The surface this nanobody covers is a mostly helical patch on an HPr family phosphocarrier protein from Metabacillus, where nonpolar side chains lie beside a few polar and charged ones. Every structure and every shift in binding described here is computed from modelled interfaces, and none is measured.

Target sequence: MIKKQFKMKPNTGIARLSAMLVIVSSRFSSKIELEYQGHKVNLKNSAQSLMELMDLKLYPGCQFLITVHGVDAYEALHTINVHIREAQAVKNSKKLVLLENVKLSL

Starting nanobody: EVQLVESGGGLVQAGESLRLSCAASGSIGGEVVMGWYRQPPGKQREGVAAILRSGTPFYAESVKGRFAISKANAKNTVYLQMNSLRPEDTAVYYCKVRLRYPSYWGQGTQVTVSS

Residues are numbered sequentially along each chain, without an antibody numbering scheme. Each design changes the binder and is compared with the running best, which at first is the starting nanobody.

What happens with Y59→R and K96→R together? Y59, in CDR2, hydrogen-bonds through its backbone to target S46, while K96, in CDR3, lies against target M51 and forms a salt bridge with D55.

Prediction: The pair is expected to reduce affinity. The backbone bond and salt bridge survive, but R96 leaves M51 and binder S103 loses its hydrogen bond to D55. Arginine may fit less neatly at 96, though either change could be responsible.

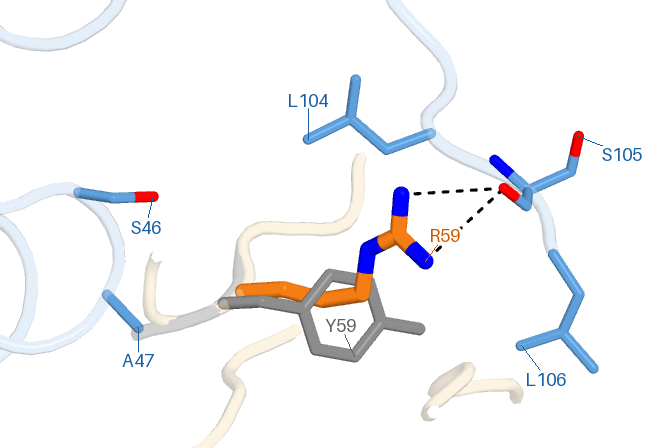
Y59→R near target S46 and A47, with the old side chain gray, the new one orange and target residues blue. In every panel, a dashed line is a polar contact in that particular model; some don't hold up in repeat predictions, and the text doesn't count them.

Is there room for A50→L? This CDR2 alanine rests against target A47 and M51.

Prediction: Leucine is expected to reduce affinity sharply. The model finds no reliable pose, probably because the space fits a methyl group and little more.

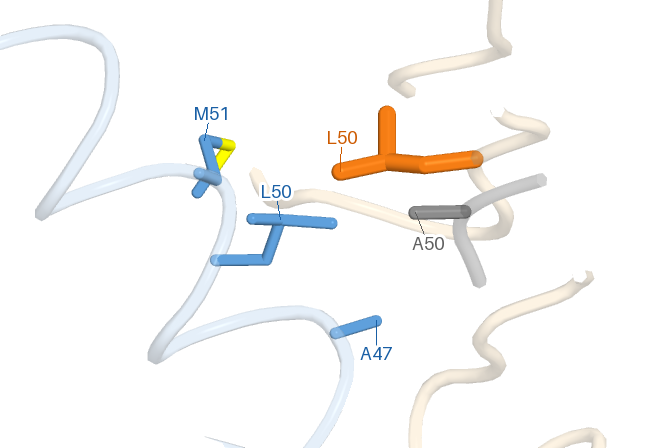
A50→L beside target A47, L50 and M51.

What does F58→D do? The CDR2 ring sits among target A19, V22, I23, A47 and L50.

Prediction: This is expected to reduce affinity greatly, and the binder's placement becomes uncertain. Burying a charge among nonpolar side chains is likely to be costly.

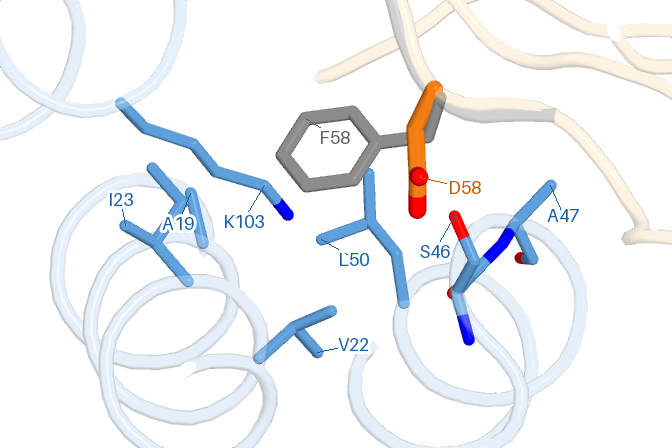
F58→D, laid onto the earlier design's pose, with target A19, V22, I23, A47 and L50.

Does Y101→F matter? This CDR3 tyrosine makes no lasting contact with the target.

Prediction: Affinity is expected to stay about the same. F101 meets target K57, a contact that apparently adds little, and the change is not kept.

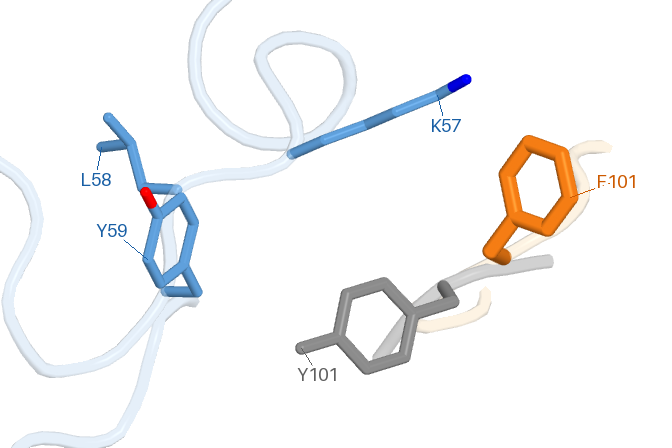
Y101→F near target K57, L58 and Y59.

How does L52→G fare? The CDR2 leucine touches target A19 and L50.

Prediction: Glycine is expected to reduce affinity. It makes no steady contact, binder E31 loses its hold on target I14, and binder R53 comes near the similarly charged target R16. Lost nonpolar cover and charge repulsion may both contribute.

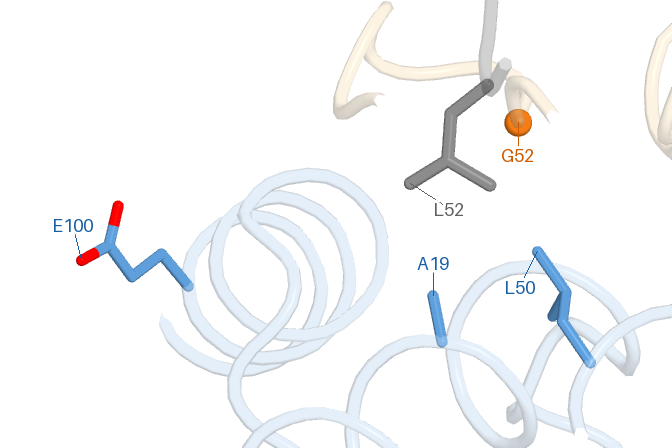
L52→G with target A19 and L50.

What about A50→G, which removes the methyl group touching target A47 and M51?

Prediction: The model expects it to reduce affinity steeply and gives no trustworthy pose. Since leucine fares similarly, alanine seems to fill a closely fitted space, and glycine may also loosen the backbone.

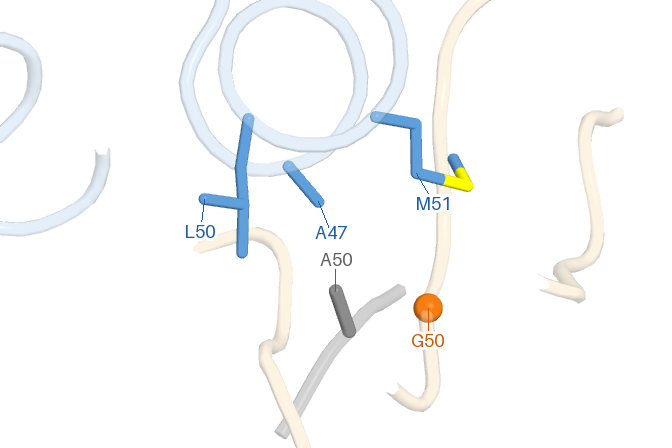
A50→G beside target A47, L50 and M51.

Would S54→N register? This CDR2 serine has no regular partner on the target.

Prediction: Affinity is expected to be essentially unchanged. The asparagine only grazes target N101, probably too lightly to matter, so serine stays.

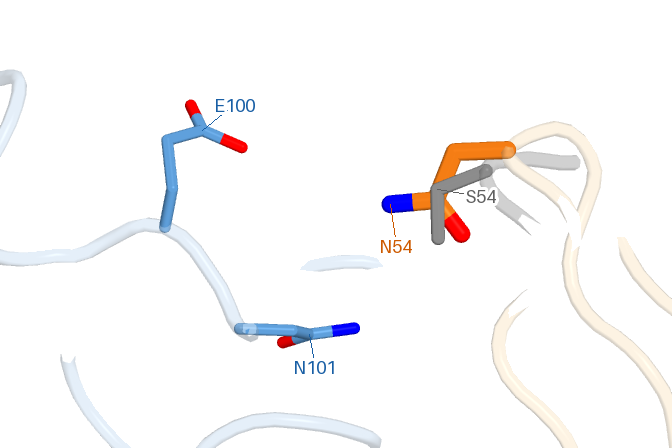
S54→N near target E100 and N101.

What follows from L99→G? This CDR3 leucine has no consistent contact with the target.

Prediction: The change is expected to enhance affinity, and this design becomes the running best. G99 just brushes target M54, while binder E31 stops packing against target I14. These contacts do not explain the gain, though glycine may let the loop settle more comfortably.

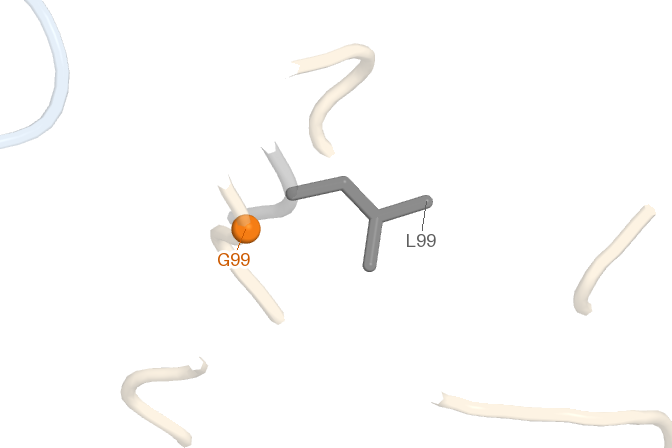
L99→G, with no target residue near enough to be drawn.

Can F58→H serve in the nonpolar hollow formed by target A19, V22, I23, A47 and L50, where phenylalanine sits?

Prediction: Histidine is expected to reduce affinity greatly, leaving no dependable pose. It is aromatic, but its ring nitrogens favor hydrogen-bond partners that this hollow probably cannot supply.

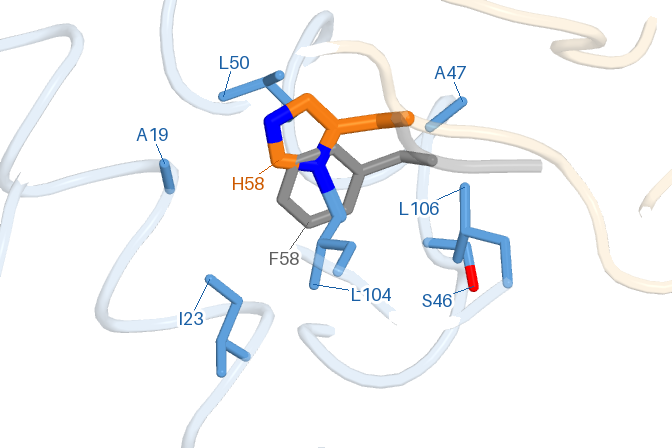
F58→H among target A19, I23, A47 and L50.

What if L52→F comes with R100→Y? L52 now touches target A19, and R100, in CDR3, has no steady contact.

Prediction: Together they are expected to reduce affinity severely, and the model cannot place the binder with confidence. A ring may crowd position 52, but the effect of R100→Y cannot be separated out.

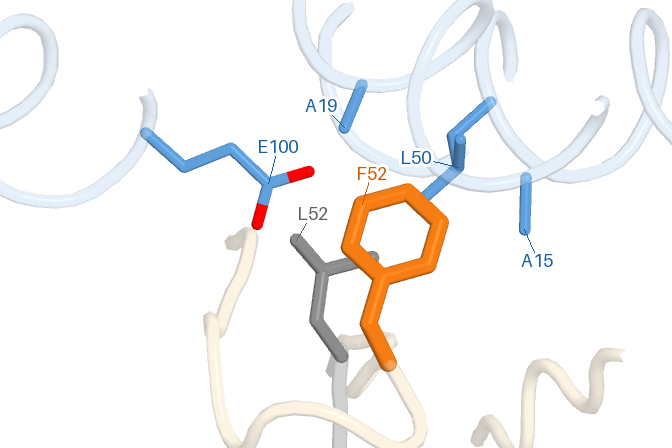
L52→F near target A15, A19 and L50.

How does the interface take V33→W? This CDR1 valine nestles against target L50, M51 and M54.

Prediction: Tryptophan is expected to reduce affinity by a wide margin. It keeps the methionines but loses L50. Binder V32 gains target M54 and binder L52 gains target L50, yet binder E31 loses its contact with G13 and its hydrogen bonds to the backbone of I14 and A15. The bulky ring probably displaces CDR1.

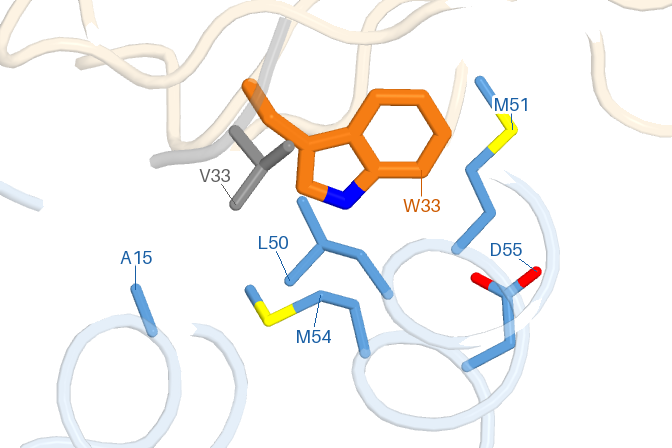
V33→W with target L50, M51 and M54.

Where does F58→V lead, given the ring's contacts with target A19, V22, I23, A47 and L50?

Prediction: Valine is expected to reduce affinity, though less than aspartate or histidine. It touches target S46, A47 and L50, and binder L52 picks up target R16, but position 58 no longer reaches A19, V22 or I23. The hollow seems to need size as well as nonpolar character.

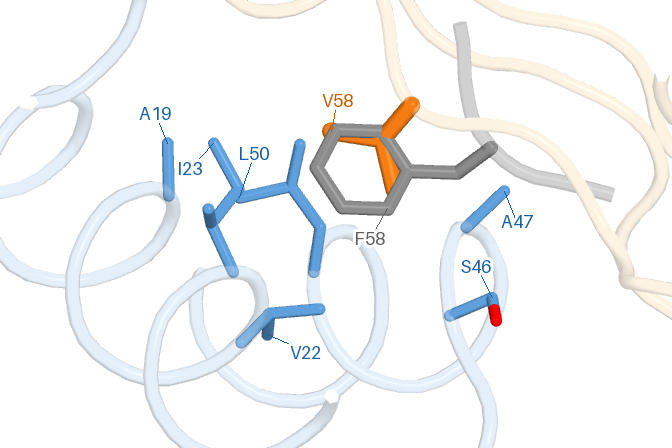
F58→V with target A19, V22, I23, S46, A47 and L50.

Does S54→D make a difference? In the running best, the serine skims target E100.

Prediction: Little change in affinity is expected, so serine remains. D54 has no steady contact, while binder L52 gains target L50. Position 54 appears peripheral.

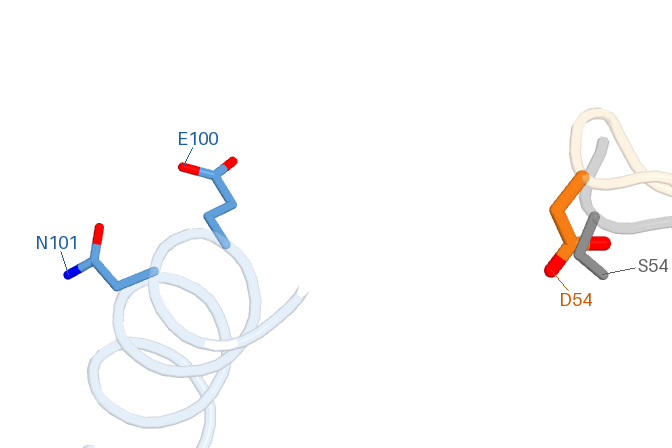
S54→D near target E100 and N101.

What comes of K96→M with R98→Y? Both CDR3 residues form salt bridges with target D55. K96 also touches M51, while R98 lies against M54 and hydrogen-bonds to its backbone.

Prediction: Affinity is expected to hold roughly level, and neither change is kept. M96 retains M51, Y98 covers M51, M54 and D55, and binder V33 loses M51. The new packing may offset the lost salt bridges.

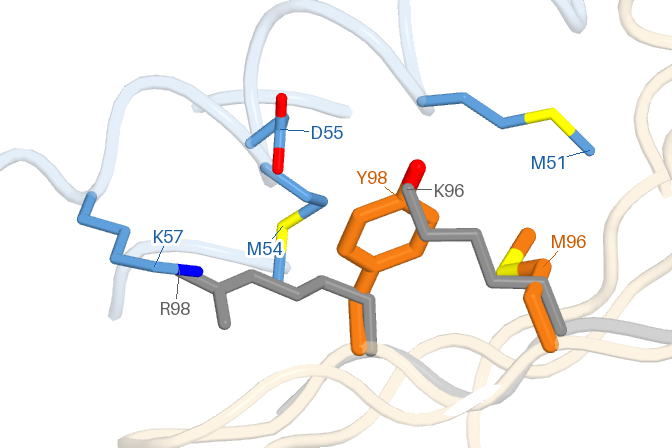
K96→M and R98→Y with target M51, M54 and D55.

And P102→A, at a CDR3 proline with no stable target contact?

Prediction: Alanine is expected to enhance affinity, giving a new running best, although it makes no steady contact either. Binder Y37 gains target Q48, and binder L52 trades target A19 for L50. Binder V33 loses M51, and E31 loses its bond to the A15 backbone. These mixed shifts give no clear explanation, but removing proline's constraint may ease the loop.

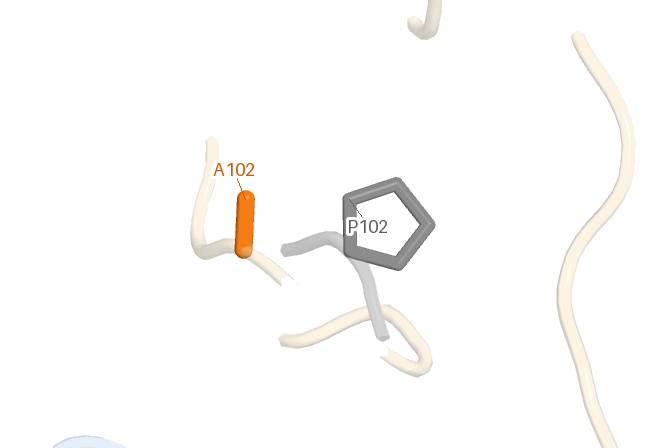
P102→A, with no target residue close enough to be drawn.

What results from T56→L with R98→Y? T56, in CDR2, has no regular contact, while R98 now touches target M54 and hydrogen-bonds to its backbone.

Prediction: The pair is expected to enhance affinity, and both changes enter the running best. L56 lightly meets target I23. Y98 lies across M51, M54 and D55, hydrogen-bonding to D55 and the M51 backbone. Binder Y37 loses Q48, A50 loses A47, and S103 loses its bond to D55. Tyrosine's ring and hydroxyl plausibly suit this mixed surface, but neither change is tested alone.

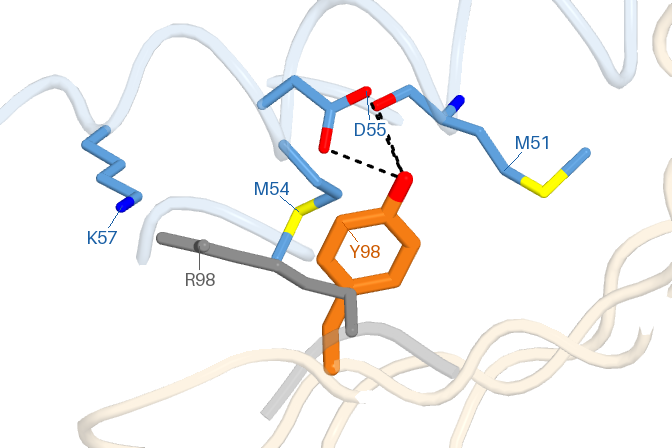
R98→Y with target M51, M54 and D55.

How about Y59→F, where the binder's backbone hydrogen-bonds to target S46?

Prediction: Affinity is expected to remain much the same, and tyrosine stays. The bond persists, as it does with arginine, presumably because it needs no particular side chain.

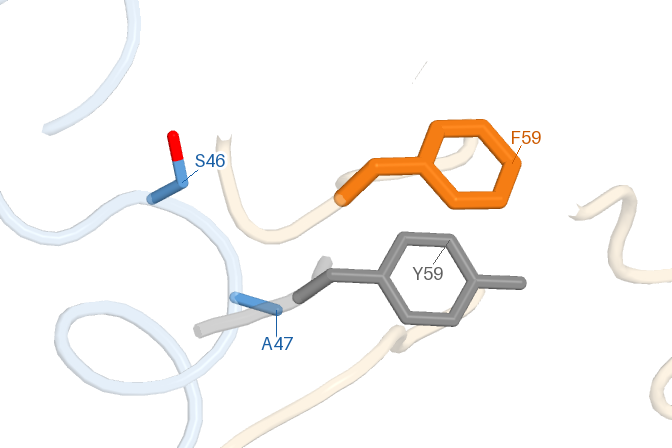
Y59→F near target S46 and A47.

The best design overall carries T56→L, R98→Y, L99→G and P102→A. Its interface is modelled with confidence, and together these changes are expected to enhance affinity greatly over the start.

Final nanobody: EVQLVESGGGLVQAGESLRLSCAASGSIGGEVVMGWYRQPPGKQREGVAAILRSGLPFYAESVKGRFAISKANAKNTVYLQMNSLRPEDTAVYYCKVYGRYASYWGQGTQVTVSS

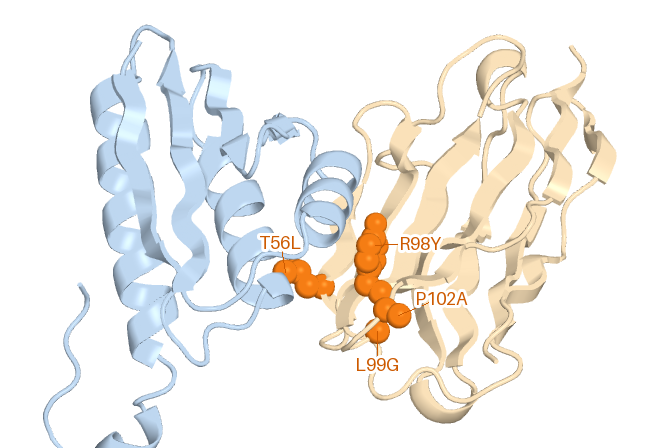
The final complex, with the target pale blue, the binder pale orange and the side chains that differ from the start as orange spheres.

What does this target want from a binder? The predictions favor a large nonpolar ring at binder position 58, filling the hollow of target A19, V22, I23, A47 and L50. Around it they favor alanine at 50 against target M51, leucine at 52 by A19, and compact valine at 33 against M54. Binder Y37 also covers M51, and the backbone at binder positions 47 and 59 bonds to target Q48 and S46.

At target D55, the favored arrangement combines a salt bridge from binder K96 with a hydrogen bond from Y98, a change that is kept together with leucine at 56. Small residues at 99 and 102 are favored too, perhaps through the shape of CDR3. The predictions argue against polar or small side chains at 58, shrinking or enlarging 50, glycine at 52, and tryptophan's bulk at 33.